Side-chain swaps in a nanobody facing a GreA/GreB C-terminal domain

The site studied here poses a mixed chemical problem. Strands and a short helix offer a greasy surface, but polar loops border it, and acidic and basic side chains stand close by. A binder has to cover the greasy part without leaving the charges and the exposed backbone unanswered. The target was the Transcription elongation factor GreA/GreB C-terminal domain-containing protein from Candidatus Buchananbacteria, possibly one domain of a longer chain. The binder was a nanobody of 123 residues. Nothing here was measured: the structures were predicted, and the effect of each swap was inferred from how a structure prediction model scored the interface. Residues are numbered sequentially along each chain shown, not by an antibody scheme.

Target sequence: MPKEITIGSKIIIEINGQIKNLQIVGSADVDVNHGKISYLSPIGESLLGRKVGEIVEVKLANGKVIKTRIVKIY

Starting nanobody: QVQLVESGGGLVQAGGSLRLSCTASGRTSSLFSMAWFRQAPGKERDRVSAILSSNGRTWYHDSVKGRFTISRDNAKNTVYLQMNSLKPEDTAVYYCAAIEPRGDNIYGYTIYWGQGTQVTVSS

Structure prediction before any mutation:
């Protein structure tokens, strides 16, 4: 079965035409400048359980919806 | 200005069931994810289950899958955690949480906490 994103996953996503390397982490390990994002953040929660190739919508506080595509799960 | 009130905790024998309720009031929004966390003595507070704001997807920690069920009654602004087949290791203070996206970026959020309700599972 294809891998799915869990807490701890290292991943590559495409968002707004840019590639980002991220790791989903617990709140104590957050370091956004190094791509360590909280599983509770808008992006982190939206990614949990998703698989490569999926397009995921992330809702922002202002109501804007940003689409991201999962490129790779390590 | 988000108030969360939990209820339904108590003492129960192993193998038993409890249903926790969390009613939200004040500034609430469809943008909030709702979650249950628990904290046992000497342990960190861990997320047990959640209902995501975007599409109502549910999430469960592996330790509770198949035993716990999260649900929501939007008319009552209430989230439930049905806990079945309880084990002594489920003993903890259970907290309702609302997770609000913050800022105009994909990283920011605020957590609002309830006061907690004690669940004690005896052998």
């Amino acid at each position: 079965m294809p891998k799915e994103i869990t807490i701890g996953s290292k991943i590559i996503i495409e968002i707004n035409g840019q590639i980002k390397n991220l790791q989903i982490v617990g709140s104590a390990d957050v370091d956004v400048n190094h791509g360590k994002i909280s599983y509770l953040s808008p992006i982190g929660e939206s990614l949990l359980g998703r698989k490569v190739g999926e397009i995921v919508e992330v809702k922002l506080a202002n109501g804007k919806v940003i689409k991201t595509r999962i490129v790779k799960i390590y | 200005q988000v108030q969360l009130v939990e209820s339904g905790g108590g003492l129960v024998q192993a193998g038993g069931s409890l249903r926790l309720s969390c009613t939200a009031s004040g500034r609430t929004s469809s943008l909030f994810s709702m979650a249950w966390f628990r904290q046992a003595p000497g342990k960190e507070r861990d997320r047990v289950s959640a209902i995501l704001s975007s599409n109502g997807r549910t999430w469960y920690h592996d330790s509770v899958k198949g035993r716990f069920t999260i649900s929501r009654d939007n008319a009552k602004n209430t989230v439930y955690l049905q806990m079945n087949s309880l084990k002594p290791e489920d003993t903890a203070v259970y907290y309702c949480a609302a997770i609000e996206p913050r800022g105009d970026n994909i990283y920011g959020y605020t957590i609002y906490w309830g006061q907690g309700t004690q669940v004690t599972v005896s052998s």

In the starting model, the binder's CDR3 covered most of the greasy surface. Its I106 lay against the target's I15, I43, V58 and L60, and its Y107 against V32, I37 and I43. Y109 reached S38, L40 and S41. Elsewhere, the binder's R47 formed a salt bridge with the target's E45, S33 hydrogen-bonded to the same glutamate, and R57 in CDR2 hydrogen-bonded to the backbone of L48 despite sitting near the like-charged R50.

Mutant 1. Two swaps were made together, F32Y in CDR1 and L52I in CDR2. F32 had no steady contact with the target, while L52 rested on E45. The pair was computed to be favorable, scoring above the starting design, and became the working design. Y32 now hydrogen-bonded to the backbone of P42 and to S46, and lay against P42 and K59; I52 kept its contact with E45. The hydroxyl added at position 32 probably contributed, although the swaps were not separated.

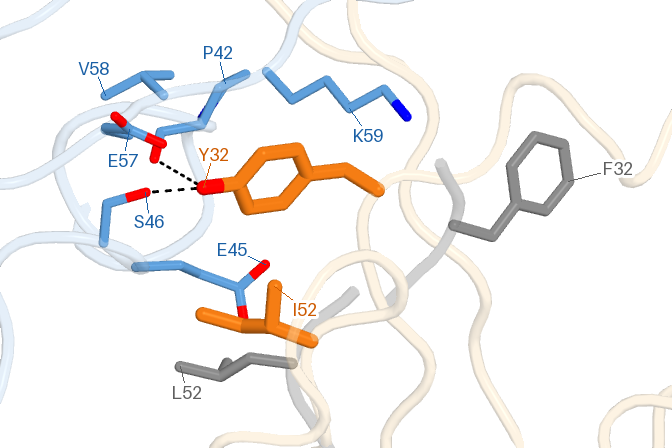
Swaps F32Y and L52I near target residues P42, E45, S46 and K59, with the old side chains gray, the new ones orange and the target's residues blue. Here and below, any dashes link polar atoms that lie close in one sampled model; the text counts only contacts that most of the models share.

Mutant 2. In CDR3, N105F was combined with Y109W. N105 only grazed P42 and L60, whereas Y109 hydrogen-bonded to S38 and lay against S38, L40 and S41. The calculation strongly disfavored this pair, and the working design was kept. F105 did gain broad contact with P42, I43, V58, L60 and I66, and W109 still covered its old neighbors plus P42. However, the hydrogen bond to S38 was gone, as was the backbone pairing of the binder's I106 with I43. Those polar losses may have outweighed the added greasy contact.

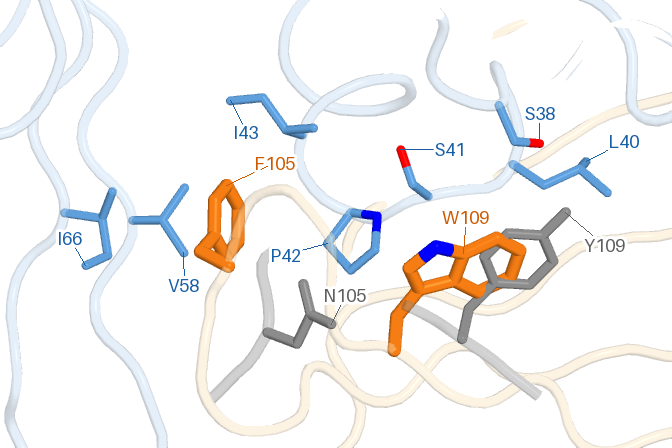
Swaps Y109W and N105F near target residues S38, L40, P42, I43 and I66.

Mutant 3. This mutant carried D104L and G108N, both in CDR3. Neither old residue did much at the interface: D104 came near L60 and N62, and G108 near P42. The two swaps were predicted to be harmless, with a score about level with the working design, which stayed as it was. L104 settled against N62, and N108 still made only marginal contact with P42. Little was lost or gained, which fits the flat result.

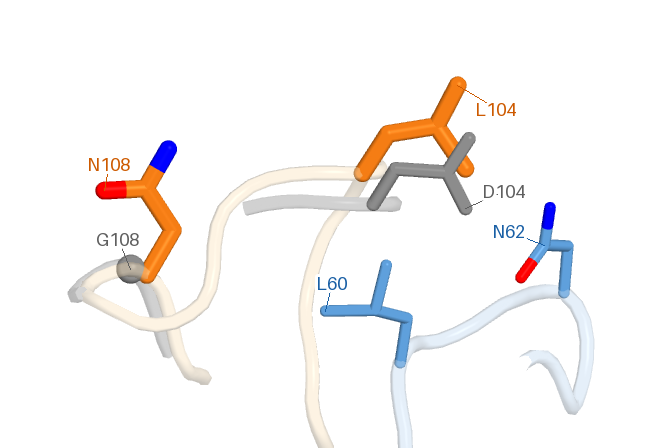
Swaps D104L and G108N near target residues L60 and N62.

Mutant 4. A single swap, I99A, shortened a CDR3 side chain that had made slight contact with L40 and E45. Predicted affinity was higher, and I99A was carried forward into the working design. A99 itself did little more than graze L40. The larger change was at the binder's Y32, which now hydrogen-bonded to the backbone of L40 and lay against S41 and E45. A smaller residue at 99 may have left room for this tyrosine.

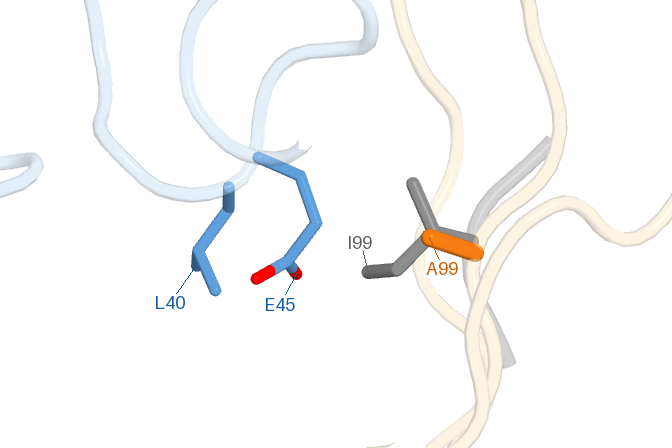
Swap I99A near target residues L40 and E45.

Mutant 5. Y32L removed the CDR1 tyrosine, which hydrogen-bonded to the backbone of L40 and contacted S41, P42 and E45. The mutant scored far below the working design and was not adopted. L32 still lay against P42 and E45, but it had no hydrogen bond, and the binder's F37 and R47 both lost their contact with L40. Leucine is greasy but can replace neither the ring nor the hydroxyl, a likely reason for the drop.

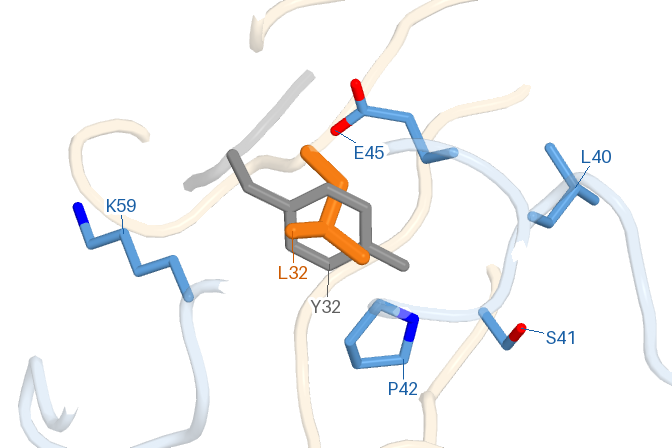
Swap Y32L near target residues L40, S41, P42, E45 and K59.

Mutant 6. Y107G and Y109I altered two CDR3 tyrosines at once. Y107 covered V32, I37 and I43; Y109 hydrogen-bonded to S38 and lay against S38, L40, S41 and P42. Together the swaps were computed to be highly unfavorable, so the working design did not change. The model could not place either new residue with confidence. Glycine has no side chain with which to cover the greasy patch, and isoleucine cannot hydrogen-bond through its side chain; either loss could have mattered.

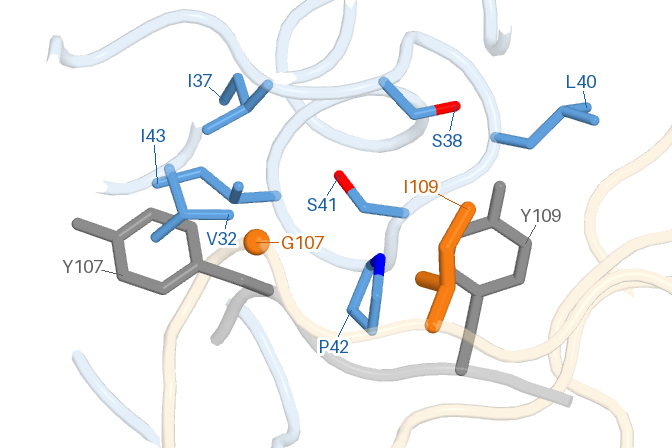
Swaps Y109I and Y107G near target residues V32, I37, S38, L40 and I43.

Mutant 7. Here Y32M was paired with Y109N. The old tyrosines supplied hydrogen bonds to the backbone of L40 and to S38, respectively, along with contacts across S41 and P42. The pair was predicted to be very harmful, and neither swap was kept. Both new side chains were placed too uncertainly for their contacts to be read. Each swap removed an aromatic ring, which may underlie the loss, but the two effects could not be told apart.

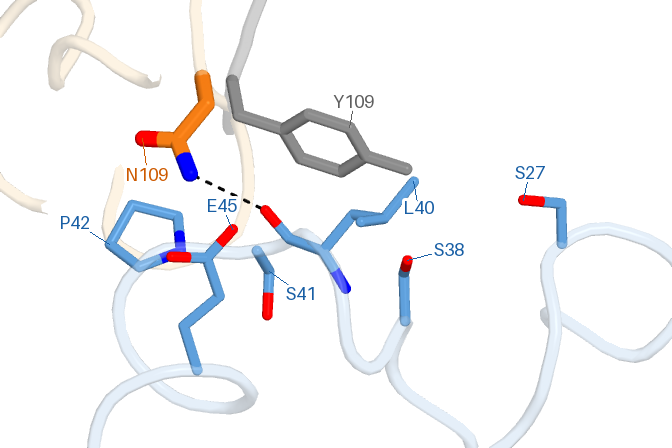
Swap Y109N near target residues S27, S38, L40, S41, P42 and E45.

Mutant 8. I106P and I111V were introduced together in CDR3. I106 shared a backbone hydrogen bond with I43 and lay against I43, V58, L60 and I66, while I111 came only marginally near L40. The mutant scored below the working design, which was retained. P106 preserved the backbone bond but lost V58, V111 had no steady contact, and the binder's F37 and R47 no longer touched L40. Reduced greasy contact is a plausible cause, though it cannot be assigned to either swap.

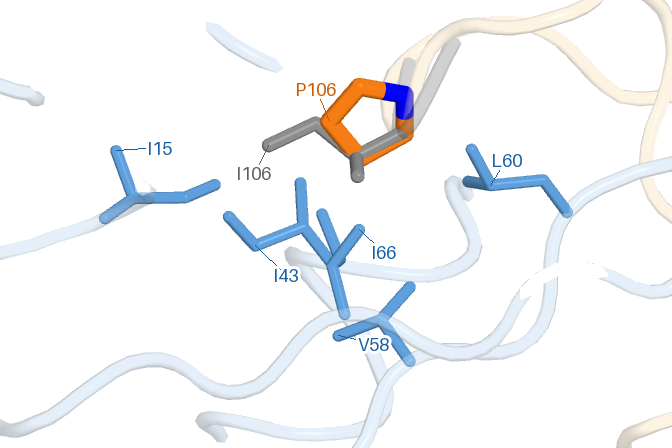
Swap I106P near target residues I15, I43, V58, L60 and I66.

Mutant 9. R57D reversed the charge of a CDR2 residue that hydrogen-bonded to the backbone of G49 and lay along R50, a neighbor of like charge. The calculation disfavored the swap by a large margin, leaving the working design in place. D57 formed a salt bridge with R50, so on charge alone a gain might have been expected. The arginine's hydrogen bond to the loop backbone was lost, however, and this may have counted for more.

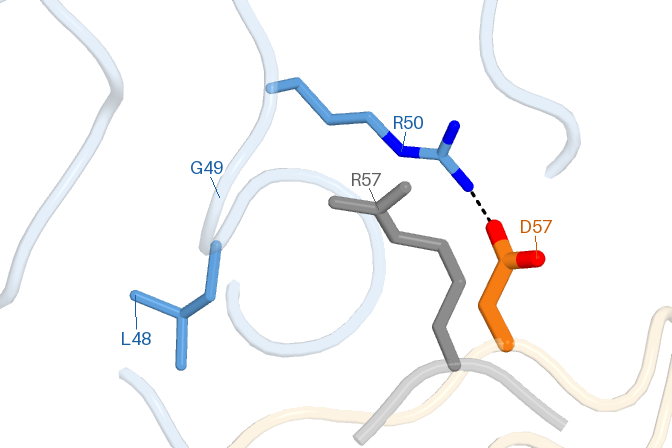
Swap R57D near target residues L48, G49 and R50.

Mutant 10. Y109M tested position 109 by itself. The tyrosine hydrogen-bonded to S38 and covered S38, L40, S41 and P42. Predicted affinity was far lower, and the tyrosine stayed in the working design. The model gave no reliable placement for M109. Methionine is flexible and greasy but has neither an aromatic ring nor a hydroxyl, so it probably could not stand in for tyrosine beside these serines.

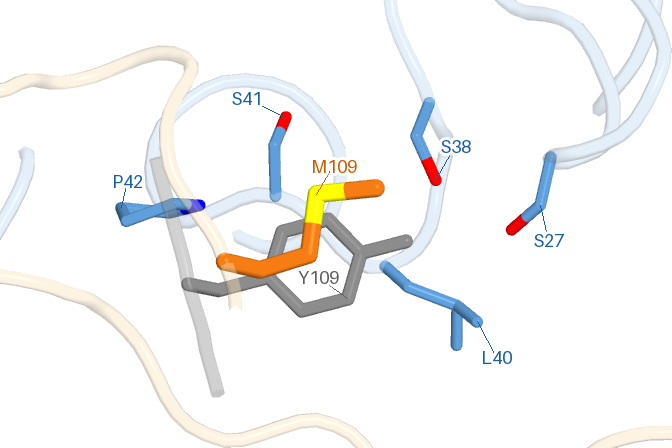
Swap Y109M near target residues S27, S38, L40, S41 and P42.

Mutant 11. A99L and I106P were combined. A99 only skimmed L40; I106 shared its backbone bond with I43 and lay against I43, V58, L60 and I66. This pair was favored by the calculation, and both swaps entered the working design. L99 now rested on L40, P106 kept the backbone bond and all but the V58 contact, and the binder's D104 formed a salt bridge with K64. The greasy contact from L99 may have helped. Since I106P had also been part of the lower-scoring mutant 8, its own effect remained unclear.

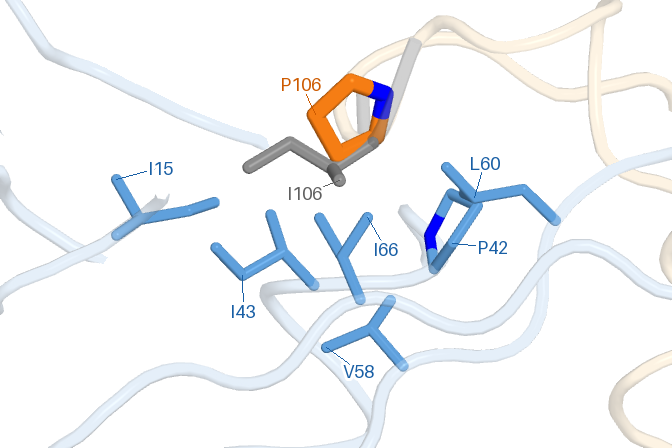
Swap I106P near target residues I15, P42, I43, V58, L60 and I66.

Mutant 12. Y32N returned to CDR1, where the tyrosine hydrogen-bonded to the backbone of L40 and lay against S41 and P42. The swap was computed to be unfavorable, and Y32 was retained. N32 hydrogen-bonded to E45 instead, while the binder's D104 lost its salt bridge with K64. Asparagine keeps some polar character but has no ring to cover S41 and P42, which may be why the new hydrogen bond did not compensate.

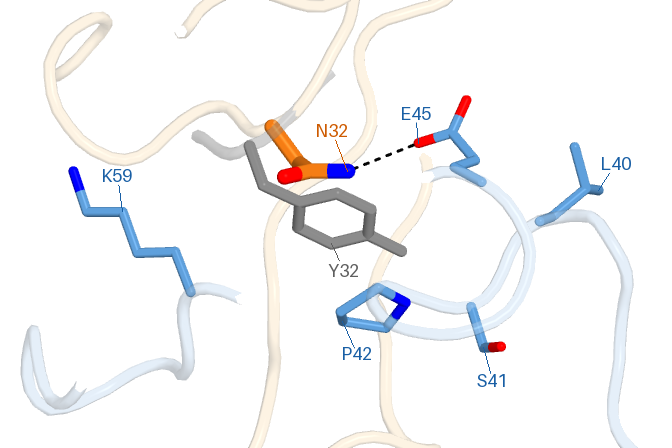
Swap Y32N near target residues L40, S41, P42, E45 and K59.

Mutant 13. N105S trimmed a CDR3 residue that made only marginal contact with P42 and L60. The swap was predicted to be harmless, scoring about the same, and was not carried forward. S105 just reached L60. The salt bridge between the binder's D104 and K64 disappeared, while S33 touched E45 and P101 touched A61. One small polar residue had replaced another, which probably explains the lack of effect.

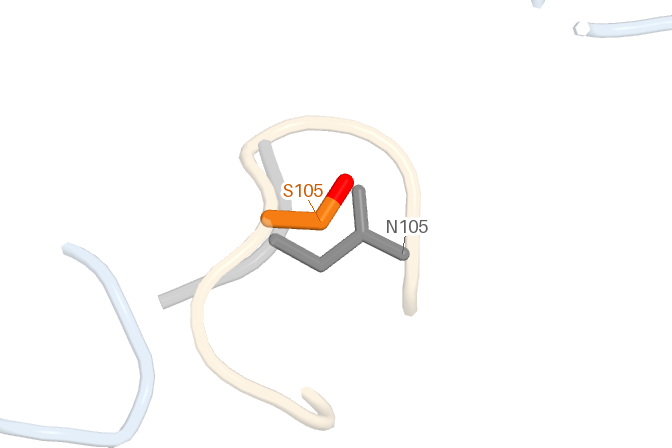
Swap N105S, with no target residue close enough to be drawn.

Mutant 14. P101A and P106G removed two CDR3 prolines. P101 lay against L60; P106 shared a backbone hydrogen bond with I43 and contacted I43, L60 and I66. The score was essentially level with that of the working design, which was left unchanged. A101 made only faint contacts, and G106 kept the backbone bond while giving up its side-chain contacts. That surviving bond may be part of why the pair was tolerated.

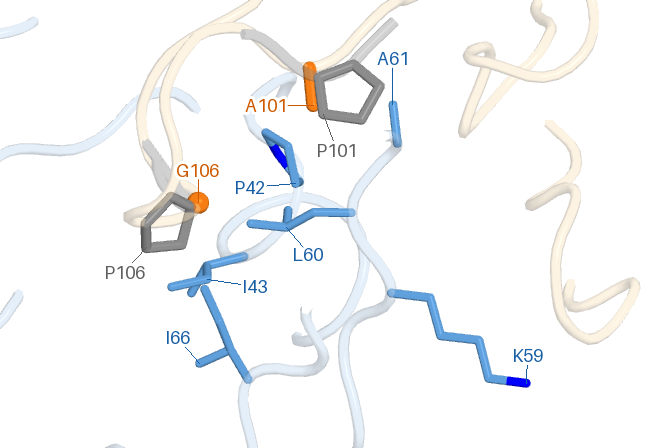
Swaps P106G and P101A near target residues P42, I43, L60, A61 and I66.

Mutant 15. R57Y put an aromatic residue in place of the CDR2 arginine, which hydrogen-bonded to the backbone of L48 and lay along R50. The mutant fell far below the working design in score and was set aside. Y57 lay against L48 and G49 but did not replace the hydrogen bond, and the binder's Y32 lost its own bond to the backbone of L40. As with R57D, loss of the arginine's polar contact is the likeliest reason.

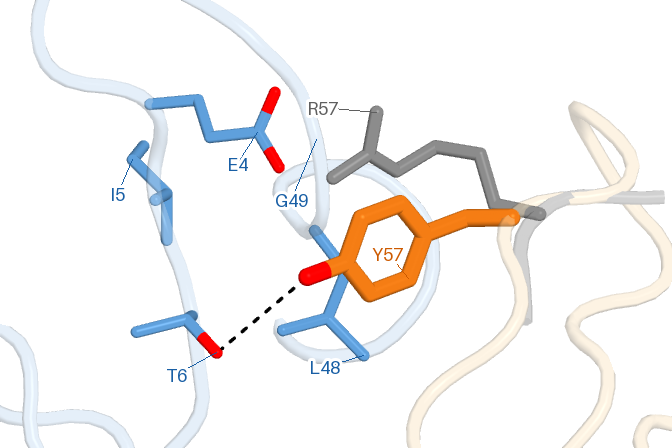
Swap R57Y near target residues L48 and G49, with the old binder laid onto the new pose.

Mutant 16. N105P placed a proline where asparagine had only brushed P42 and L60. It was predicted to be severely harmful, and N105 remained. P105 gained contact with I15 and I43, but the backbone pairing between the binder's G103 and A61 was lost, and Y32 exchanged its bond to the backbone of L40 for one to that of P42. Proline's stiff backbone may have disturbed the loop.

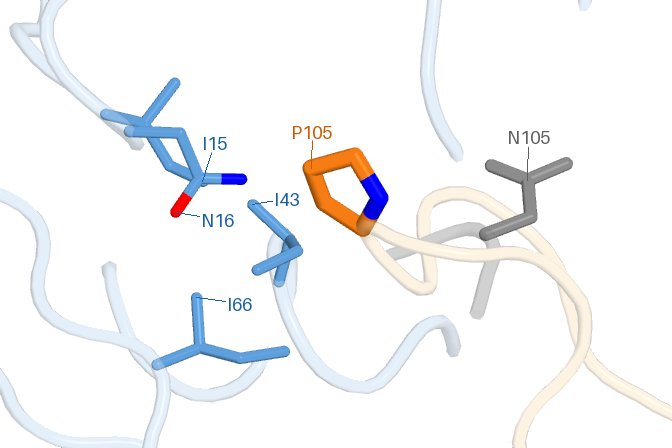
Swap N105P near target residues I15, N16, I43 and I66, with the old binder laid onto the new pose.

Mutant 17. Y32M was joined with Y109W. The outgoing tyrosines hydrogen-bonded to the backbone of L40 and to S38, and contacted L40, S41 and P42 between them. The calculation disfavored the pair heavily, and the working design stood. Neither new side chain was placed with confidence, so the contacts cannot explain the result. Tryptophan does keep an aromatic ring at 109, but its effect could not be separated from that of Y32M.

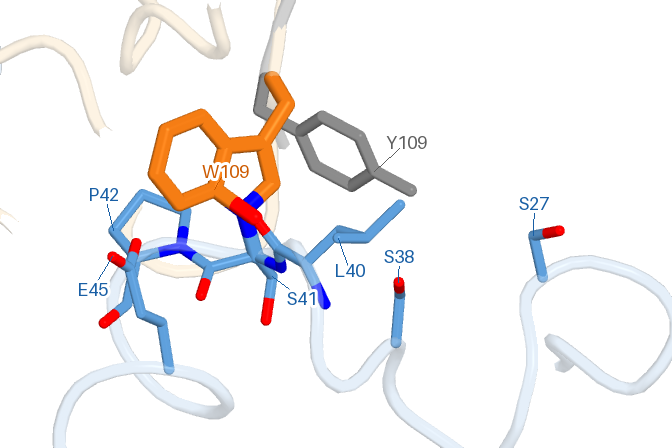
Swap Y109W near target residues S27, S38, L40, S41, P42 and E45.

The best design overall was therefore mutant 11, which differed from the start by F32Y, L52I, I99L and I106P and scored far above it.

Final nanobody: QVQLVESGGGLVQAGGSLRLSCTASGRTSSLYSMAWFRQAPGKERDRVSAIISSNGRTWYHDSVKGRFTISRDNAKNTVYLQMNSLKPEDTAVYYCAALEPRGDNPYGYTIYWGQGTQVTVSS

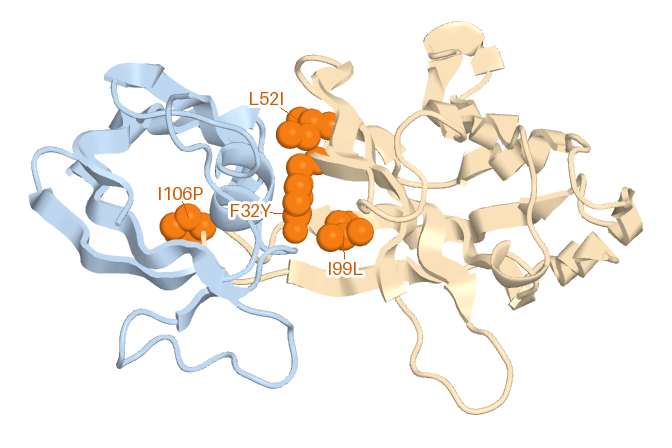
The whole final complex, target pale blue and binder pale orange, with the side chains that differ from the start as orange spheres.

Taken together, the predictions favor a binder that joins aromatic cover to well-placed hydrogen bonds. At position 32 they favor tyrosine, whose ring lies against S41 and P42 while its side chain bonds to the backbone of L40; leucine and asparagine each scored lower alone. Tyrosine is also favored at 109, beside S38, L40 and S41. Methionine there was strongly disfavored by itself, while asparagine, isoleucine and tryptophan were tried only alongside other swaps. Y107 appears to suit the greasy patch of V32, I37 and I43, but it was never tested alone.

At position 57 the predictions favor arginine, able to hydrogen-bond to the loop backbone at L48 or G49; neither an acid nor an aromatic replaced it. Position 99 faces L40, and leucine appears in the best design, although its gain came together with I106P. At 106, the constant feature was the backbone bond with I43, kept in every mutant that altered this residue, while the preferred side chain remains unsettled. Position 105 accepted a small polar residue but not proline. The salt bridge from D104 to K64 looks dispensable, since N105S lost it at no predicted cost. R47 and S33, which answer the charge of E45, were never varied, so their importance is only presumed. What the predictions advise against is trading the tyrosines at 32 and 109 or the arginine at 57 for residues that lose their hydrogen bonds, even when the replacement gains a contact of its own.